# Covering a greasy strand between basic residues: a minibinder for UPF0235 protein KKD33_00175

The chosen site on this target sets two chemical demands side by side. Its middle is a strand rich in aliphatic side chains, which calls for a snug hydrophobic cover. Around it lie arginines, histidines and loops with polar groups, which call for charge and hydrogen bonding. A small binder has to meet both demands with one compact surface.

The target is UPF0235 protein KKD33_00175 from a Verrucomicrobiota bacterium; the sequence shown may be one domain of it. The binder is an 88-residue minibinder. The structures and the outcomes described here are all computed, not measured: every reported effect on binding is a computational prediction scored at the interface, and no experiment was done.

Target sequence: MNWITATKTGVMLSVHACPRAAQDQVQGLHGDAVKIRLRAPPADGRANNALIAFLSRILDVPARHLIIVAGHSSRRKRVAIAGVTEAAVRAKLGL

Starting design: NKKKKKKKKEKEDELASEVIAFLAMAAEIDENFLEEITEEDYKIIMKKFKKKTKEIEKDPKMKNVVKDLKSAQKEFMKKFEKKKKKKQ

In silico complex, binder last:
């Protein structure tokens, strides 16, 4: 399984979230996921909100274009992102 | 010609913004992906569908978008409930 897949309207990402980090940061690829460090704690949806905010900022897309579709209570998540290409996401993430 | 083209572009811009993620999610869900979605995920997604629909229903220009969003919600619900029955 690939960490990024093109969809009809954008991309689907497989993300391995690492909460309680020193800063929000793309750490790199780990297997079939992109590893993303987040300052937020894992509980109460804070890591999820931080992930959406971070990706929105670094990809330069509105937060409403991103939705976590799987893994809301897991570190392994699937995120749908509308209105971007796979190539643009790879470039902006440095991957 | 100019007025018709401008209206078409405005509809596309409005459709692109808040609804794209929900429509993309509904269109991309297949049986493999449905196995990754927990009941918690489903409840959160359904709550977001309802909230977004409520926000845009206030704008009469968004009638077609609301219809599309409700249709996507219905399809997602059908697929998820079908998955639940198979697991039992």
């Amino acid at each position: 399984m690939n960490w990024i897949t093109a969809t009809k309207t954008g991309v689907m990402l497989s993300v391995h979230a690492c909460p309680r980090a020193a800063q929000d940061q793309v750490q790199g690829l780990h297997g079939d996921a992109v590893k993303i460090r987040l300052r937020a704690p894992p509980a109460d949806g804070r890591a999820n909100n931080a992930l959406i905010a971070f990706l929105s900022r670094i990809l330069d897309v509105p937060a409403r274009h991103l939705i976590i579709v799987a893994g809301h209570s897991s570190r392994r998540k699937r995120v749908a992102i509308a209105g971007v290409t796979e190539a643009a996401v790879r470039a902006k993430l440095g991957l | 010609n100019k007025k018709k083209k401008k209206k078409k572009k405005e509809k596309e811009d409005e459709l692109a913004s808040e609804v794209i993620a929900f429509l993309a999610m509904a269109a991309e869900i297949d049986e493999n992906f449905l196995e990754e979605i927990t009941e918690e995920d489903y409840k959160i997604i359904m709550k977001k569908f309802k909230k977004k629909t409520k926000e845009i229903e206030k704008d009469p220009k968004m009638k077609n978008v609301v219809k599309d969003l409700k249709s996507a919600q219905k399809e997602f619900m059908k697929k998820f409930e079908k998955k639940k029955k198979k697991k039992q």

## The site and the starting interface

The target's hydrophobic strand runs from Leu66 to Ala70. Arg64 and His65 lie at one end, the Gly71–Ser73 loop at the other, with Arg78, Met12 and the Thr7–Thr9 loop nearby.

In the starting model, the binder's helix 1 placed Ala21, Phe22 and Met25 along the strand, while Glu28 reached the Thr7–Thr9 loop. Phe33 and Glu36 on helix 2 met Arg78, and helix 3 covered the far loop. Each variant below changed the working design, meaning the best-ranked one so far, and replaced it only if it ranked better.

## The loop at Gly71 and His72

The first variant carried D41N. Asp41, on the binder's helix 3, packed against the target's Ala70 and His72, and its side chain hydrogen-bonded to His72 and to the backbone of Gly71 and His72. The variant ranked worse in the calculation, so the starting design stayed in place. Asn41 had no reliably modelled position, so its contacts cannot be read. Losing the negative charge may have weakened the predicted hold on this loop.

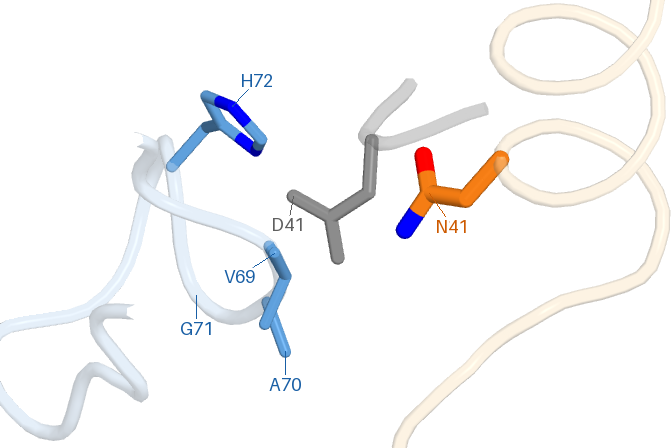
Close-up of D41N, with the old side chain in gray, the new one in orange, and the target's Val69, Ala70, Gly71 and His72 in blue. These views use one predicted model apiece and draw its polar contacts as dashes; the text goes by what most predictions agree on, which may be fewer bonds.

## Arg64 at one edge, Arg78 at the other

The next variant paired S17D with F33Y. Ser17, on helix 1, hydrogen-bonded to the target's Arg64; Phe33, on helix 2, packed on Met12, Val69 and Arg78. The calculation strongly favored the pair, which became the working design. Asp17 formed a salt bridge with Arg64 and packed on His65 too. Tyr33 kept Met12 and Arg78, exchanging Val69 for Met1, and Glu28 gained hydrogen bonds at Thr7 and Thr9. An acid facing Arg64 is a plausible contributor, but the two substitutions were not separated.

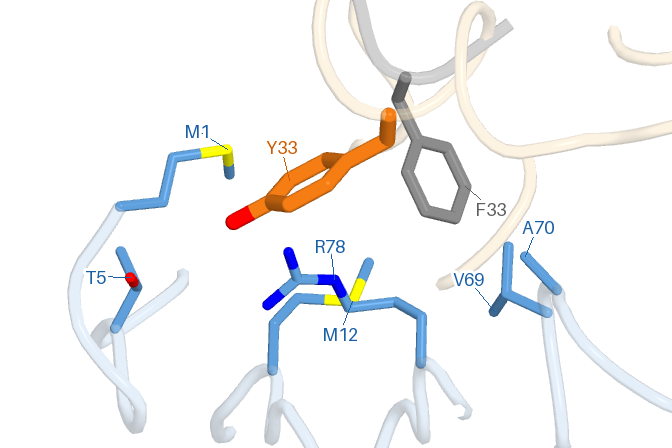
Close-up of F33Y, with the target's Met1, Thr5, Met12, Val69, Ala70 and Arg78.

E36Q came next, at a helix 2 residue whose side chain made a salt bridge with the target's Arg78. It brought a large predicted loss, and the working design was kept. Gln36 made only marginal contact with Met1 and Arg78. Tyr33 shifted onto Val69, while Glu28 gave up its hydrogen bonds to Thr7 and the Lys8 backbone. Glutamine is close to glutamate in size but neutral, so the missing charge is the likeliest cause.

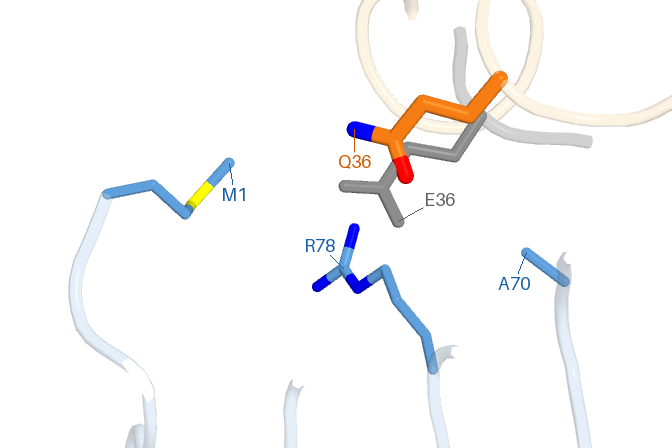
Close-up of E36Q, with the target's Met1, Ala70 and Arg78.

A double variant then combined D17K with I37P. Asp17 held Arg64 through its salt bridge, and Ile37, in the loop after helix 2, packed on the target's Val69. This pair ranked far worse and was dropped. Lys17 made no lasting contact with the target, Pro37 packed on Ala70 instead, and Glu36 lost Arg78 while Glu35 paired with Arg76. Lysine would place like charge near Arg64, though the share owed to each substitution is unknown.

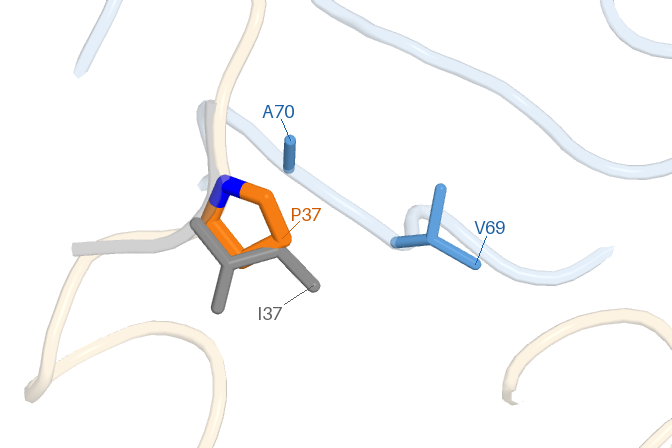
Close-up of I37P, with the target's Val69 and Ala70.

Position 36 changed again in E36Y, which replaced the acid facing Arg78 with an aromatic ring. The calculation disfavored it heavily, leaving the working design unchanged. Tyr36 still packed on Arg78, but the salt bridge was gone, and so were Glu28's hydrogen bonds to the Thr7–Thr9 loop. Packing alone, it seems, did not make up for the lost charge pairing.

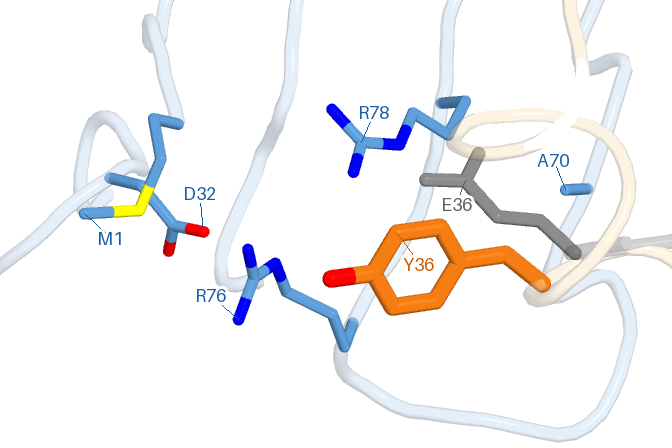
Close-up of E36Y, with the target's Met1, Asp32, Ala70, Arg76 and Arg78.

## Arg78 together with His72 and Ser73

Y33E and I44W were introduced together. Tyr33 packed on the target's Met1, Met12 and Arg78; Ile44, on helix 3, packed on His72. A large predicted loss followed, and neither substitution was carried forward. Glu33 did form a salt bridge with Arg78 and still packed on Met12, and Trp44 stayed on His72. The surviving contacts do not explain the size of the drop, although the loss of an aromatic ring at position 33 may be part of it.

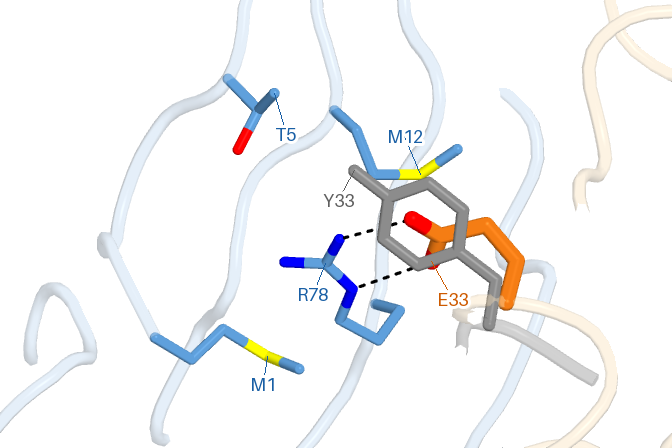
Close-up of Y33E, with the target's Met1, Thr5, Met12 and Arg78.

The following variant joined E36K to E40Y. Glu36 was the partner of Arg78, and Glu40, on helix 3, hydrogen-bonded to the target's Ser73. Together they ranked far worse, and the working design stood. Neither new side chain was placed with confidence, so no contacts can be reported. Lysine at 36 would set positive charge toward Arg78, a probable penalty, but the effect of E40Y remains unresolved.

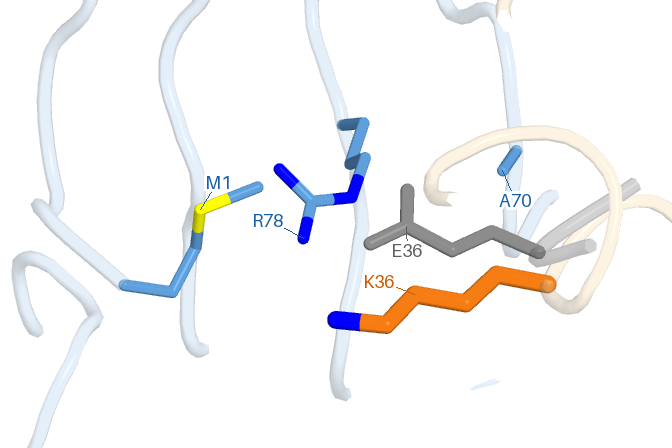
Close-up of E36K, with the target's Met1, Ala70 and Arg78.

## The hydrophobic strand and its two ends

I29M altered the loop after helix 1, where Ile29 packed on the target's Val69. The result was much worse by calculation, and isoleucine was retained. Met29 had no persistent contact with the target. Tyr33 moved onto Val69, Ala21 left His65, and Glu28 lost its hydrogen bonds to Thr7 and the Lys8 backbone. Methionine is hydrophobic too, so the difference may lie in its longer, more flexible shape.

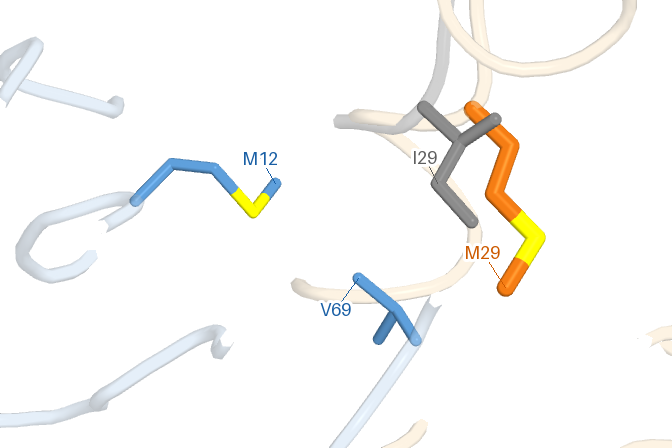
Close-up of I29M, with the target's Met12 and Val69.

F22N arrived with E40A. Phe22, on helix 1, packed on the target's Ile67, and Glu40 hydrogen-bonded to Ser73. The pair ranked worse, a plain rather than a large loss, and was not kept. Asn22 only grazed Ile67, and Ala40 had no stable contact. A small polar side chain is a poor cover for isoleucine, but the loss cannot be divided between the two positions.

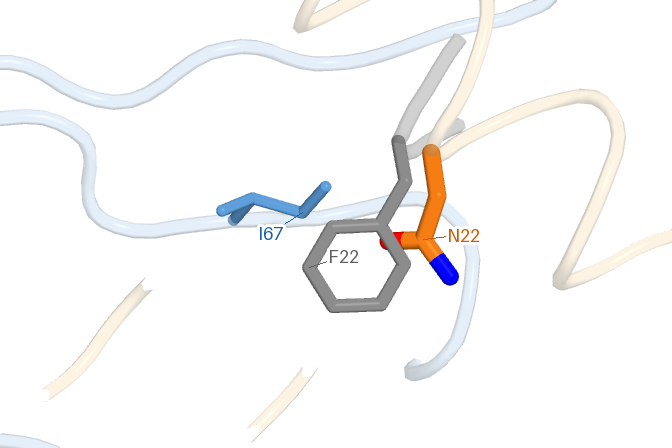
Close-up of F22N, with the target's Ile67.

In the next variant, E14L accompanied a return to D41N, now in the current working design. Glu14, near the start of helix 1, packed on the target's Arg64, and Asp41 again held Ala70 and the Gly71–His72 loop. The calculation returned a large loss, so both acids stayed. Neither new residue had a dependable position. Each substitution removed a negative charge near a basic or polar part of the site, but this variant does not show which mattered more.

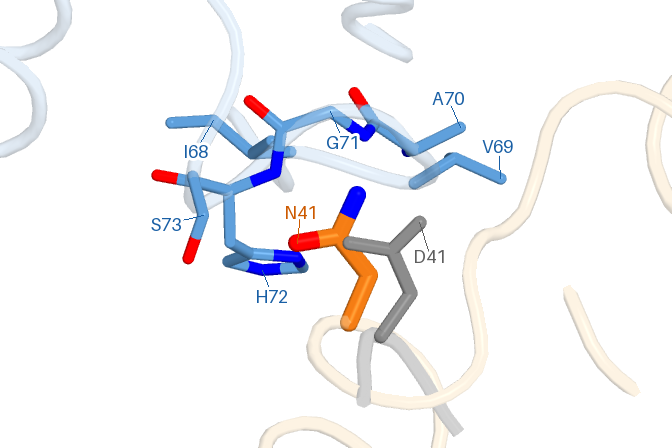
Close-up of D41N laid onto the earlier design's pose, with the target's Ile68, Val69, Ala70, Gly71, His72 and Ser73.

## Met12, Arg78 and the neighboring loops

Y33R tested position 33 on its own, replacing the tyrosine that packed on the target's Met1, Met12 and Arg78. It ranked far worse, and Tyr33 remained. Arg33 hydrogen-bonded to Thr5 and packed on Thr5 and Arg78, while Glu28 lost a hydrogen bond to the Thr9 backbone. Two positive charges now sat close together, and their repulsion is a likely reason for the loss.

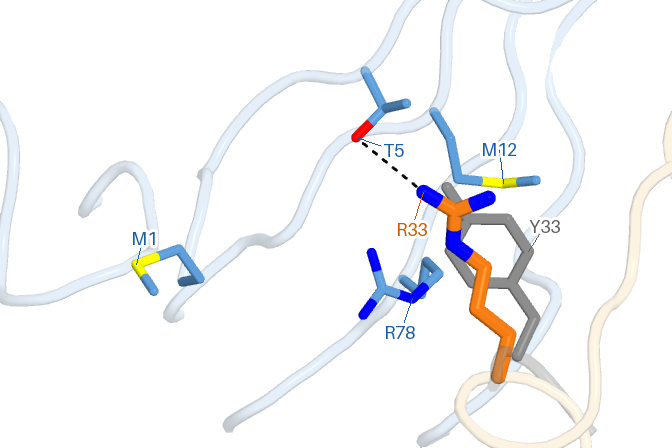
Close-up of Y33R, with the target's Met1, Thr5, Met12 and Arg78.

E18Y and I44H formed another pair. Glu18, on helix 1, packed on the target's Arg64, and Ile44 packed on His72. This variant was strongly disfavored, and the working design carried on. Tyr18 had little contact with Arg64, whereas His44 still packed on His72. Farther away, Tyr33 moved onto Val69 and Glu28 lost its hydrogen bonds to the Thr7–Thr9 loop. The contacts do not show which substitution set off these changes.

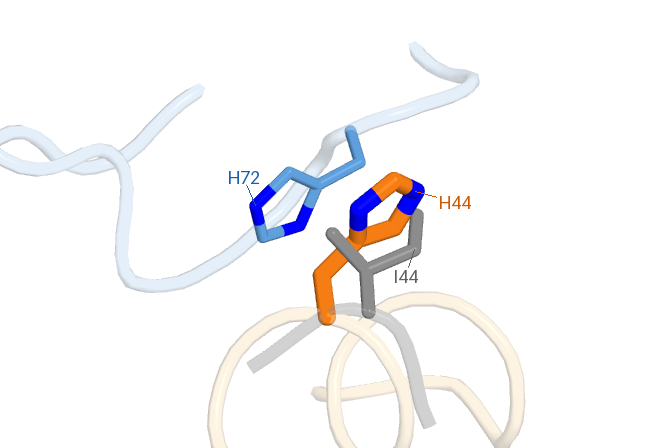
Close-up of I44H, with the target's His72.

I29A returned to the loop residue that packed on the target's Val69, this time shortening it. Again the predicted loss was large, and Ile29 was kept. Ala29 made no steady contact. As with methionine, Tyr33 moved onto Val69 and Glu28 lost hydrogen bonds to Thr7 and the Lys8 backbone. Alanine is probably too small to cover Val69.

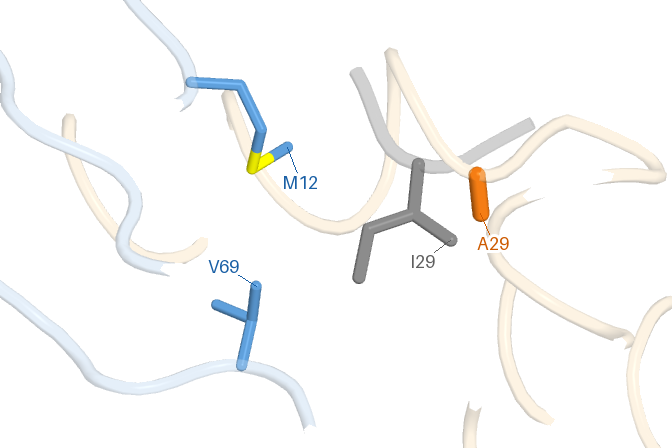
Close-up of I29A, with the target's Met12 and Val69.

The next variant carried E28Y and E36S. Glu28, at the end of helix 1, hydrogen-bonded to the target's Thr7 and Thr9 and to the backbone of Lys8 and Thr9; Glu36 paired with Arg78. The two together ranked far worse and were set aside. The binder's whole pose shifted: Tyr28 found no stable partner, Ser36 scarcely met Ala70 and Arg78, and Ile29 came off Val69. Both substitutions removed an acid that had been in use, so their effects cannot be told apart.

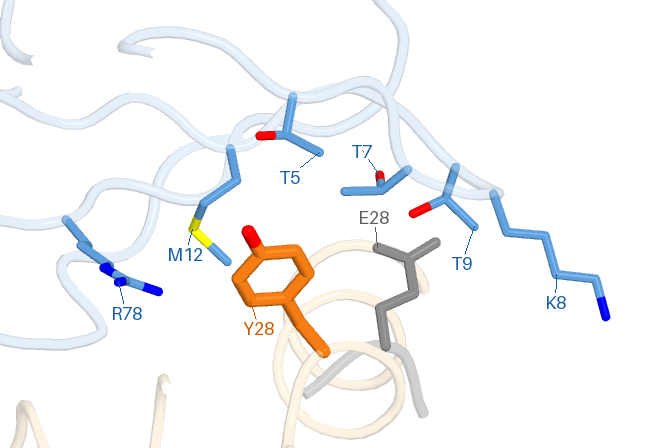
Close-up of E28Y, with the target's Thr5, Thr7, Lys8, Thr9, Met12 and Arg78.

## From Arg78 across to Arg64 and the His72 loop

Y33N put a small polar side chain where Tyr33 packed on the target's Met1, Met12 and Arg78. It ranked worse, though by less than the arginine variant, and tyrosine stayed. Asn33 hydrogen-bonded to Arg78, and Glu36 also packed there, but the packing on Met1 and Met12 was gone. Asparagine offers far less hydrophobic surface than tyrosine, which probably accounts for the loss.

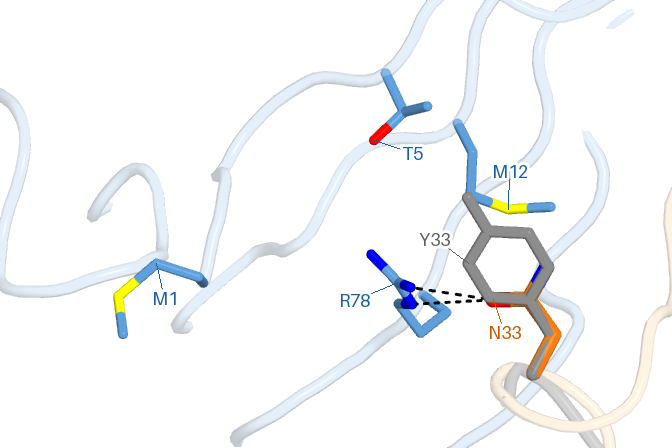
Close-up of Y33N, with the target's Met1, Thr5, Met12 and Arg78.

E14K was then combined with I37P. Glu14 packed on the target's Arg64, and Ile37 packed on Val69. The calculation gave a large loss, and the working design was unchanged. No trustworthy position emerged for either new side chain. Lysine would bring like charge toward Arg64, but proline was present in this variant as well, so the cause stays open.

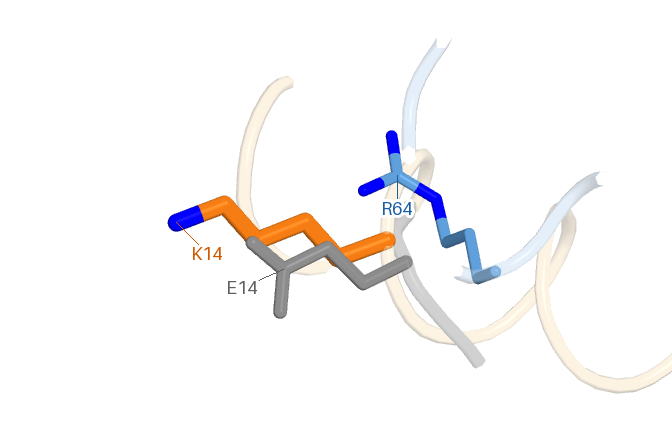
Close-up of E14K laid onto the earlier design's pose, with the target's Arg64.

D41R reversed the charge of the helix 3 residue that held the target's Ala70, Gly71 and His72. It was heavily disfavored, and Asp41 was retained. Arg41 could not be placed with confidence. Taken with the asparagine variants, the result suggests that this loop was best served by a negative side chain.

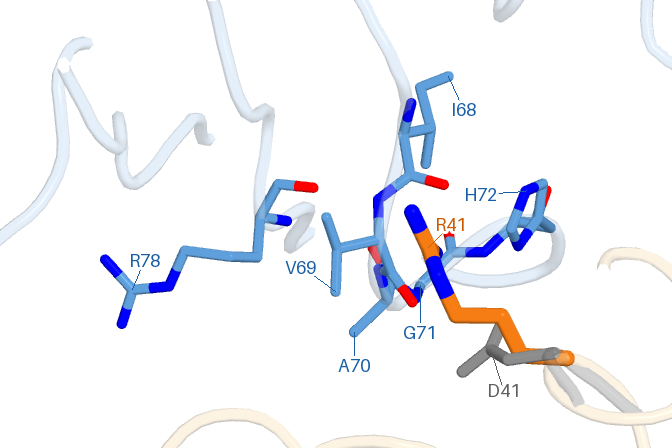
Close-up of D41R laid onto the earlier design's pose, with the target's Ile68, Val69, Ala70, Gly71, His72 and Arg78.

## Helix 1 and the loop over Val69

A27K changed a helix 1 residue that had no steady contact with the target. The variant ranked far better and became the new working design. Lys27 made no steady contact either. Elsewhere, Ile20 packed on the target's His65 and Ala82 and Ala21 reached Leu66, while Glu14 and Glu18 left Arg64 and Ala24 left Thr9. These modest exchanges do not explain so large a predicted gain.

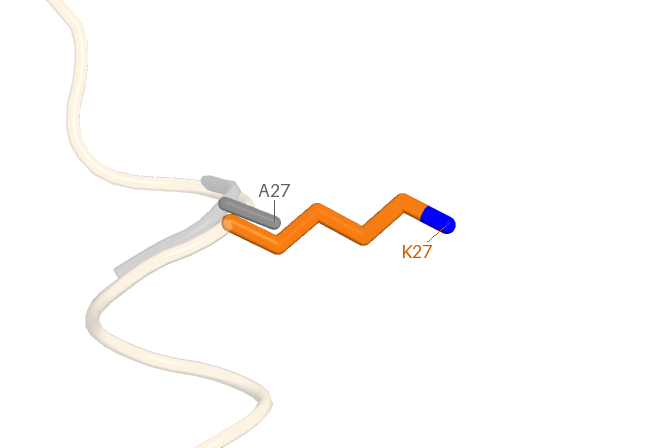
Close-up of A27K, with no target residue close enough to be drawn.

I37V, made in this new background, trimmed the loop isoleucine that packed on the target's Val69. It ranked far worse, and Ile37 stayed. Val37 made only slight contact with Val69 and Ala70. Ile20 and Ala21 also lost the contacts they had just gained, while Glu14 and Ala24 returned to Arg64 and Thr9. Valine is smaller than isoleucine, so it probably filled the space over Val69 less well.

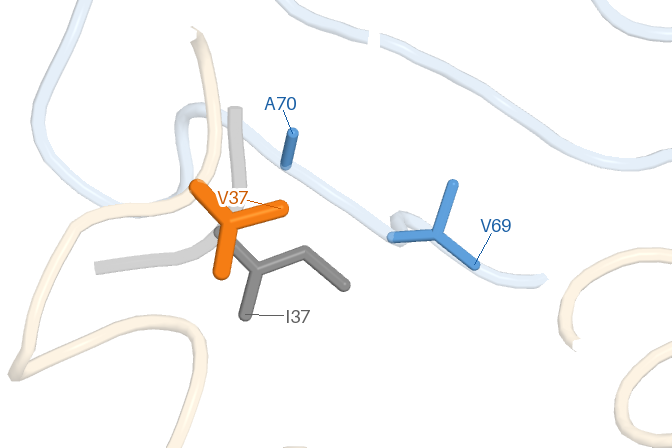
Close-up of I37V, with the target's Val69 and Ala70.

## The assembled complex

The best design overall was therefore the one carrying S17D, F33Y and A27K. It ranked far better than the start, and its interface was modelled with confidence.

Final design: NKKKKKKKKEKEDELADEVIAFLAMAKEIDENYLEEITEEDYKIIMKKFKKKTKEIEKDPKMKNVVKDLKSAQKEFMKKFEKKKKKKQ

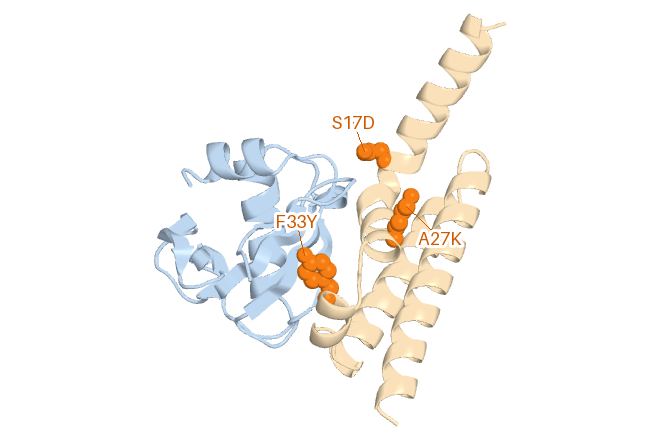
The whole final complex, with the target in pale blue, the binder in pale orange, and the side chains that differ from the start as orange spheres.

## What this target wants from a binder

The predictions favor acids opposite the basic and polar edges. The clearest case is Glu36 against the target's Arg78: neutral glutamine and tyrosine each brought a large loss on their own. Asp41 at the Gly71–His72 loop is similarly well supported, since asparagine and arginine both ranked worse alone. Asp17 facing Arg64 and Glu28 at the Thr7–Thr9 loop fit the same pattern, but they were changed only alongside other residues, so their individual worth is less certain.

Over the strand, the predictions favor closely fitted hydrophobic side chains. Ile29 outranked methionine and alanine, and Ile37 outranked valine, so being greasy was not enough; size and shape seemed to count. Phe22 over Ile67 probably belongs here too, though its only replacement came with a second change.

Position 33 calls for an aromatic residue that can pack on Met12 and Arg78. Tyrosine outranked arginine and asparagine directly, while its advantage over phenylalanine was never separated from S17D. Lys27 is worth keeping as a predicted benefit without a visible cause.

What the predictions advise against is positive charge near Arg78 or the His72 loop, neutral stand-ins for Glu36 or Asp41, and trimmed or reshaped side chains over Val69. A new contact is no guarantee either: several variants gained one and still ranked worse.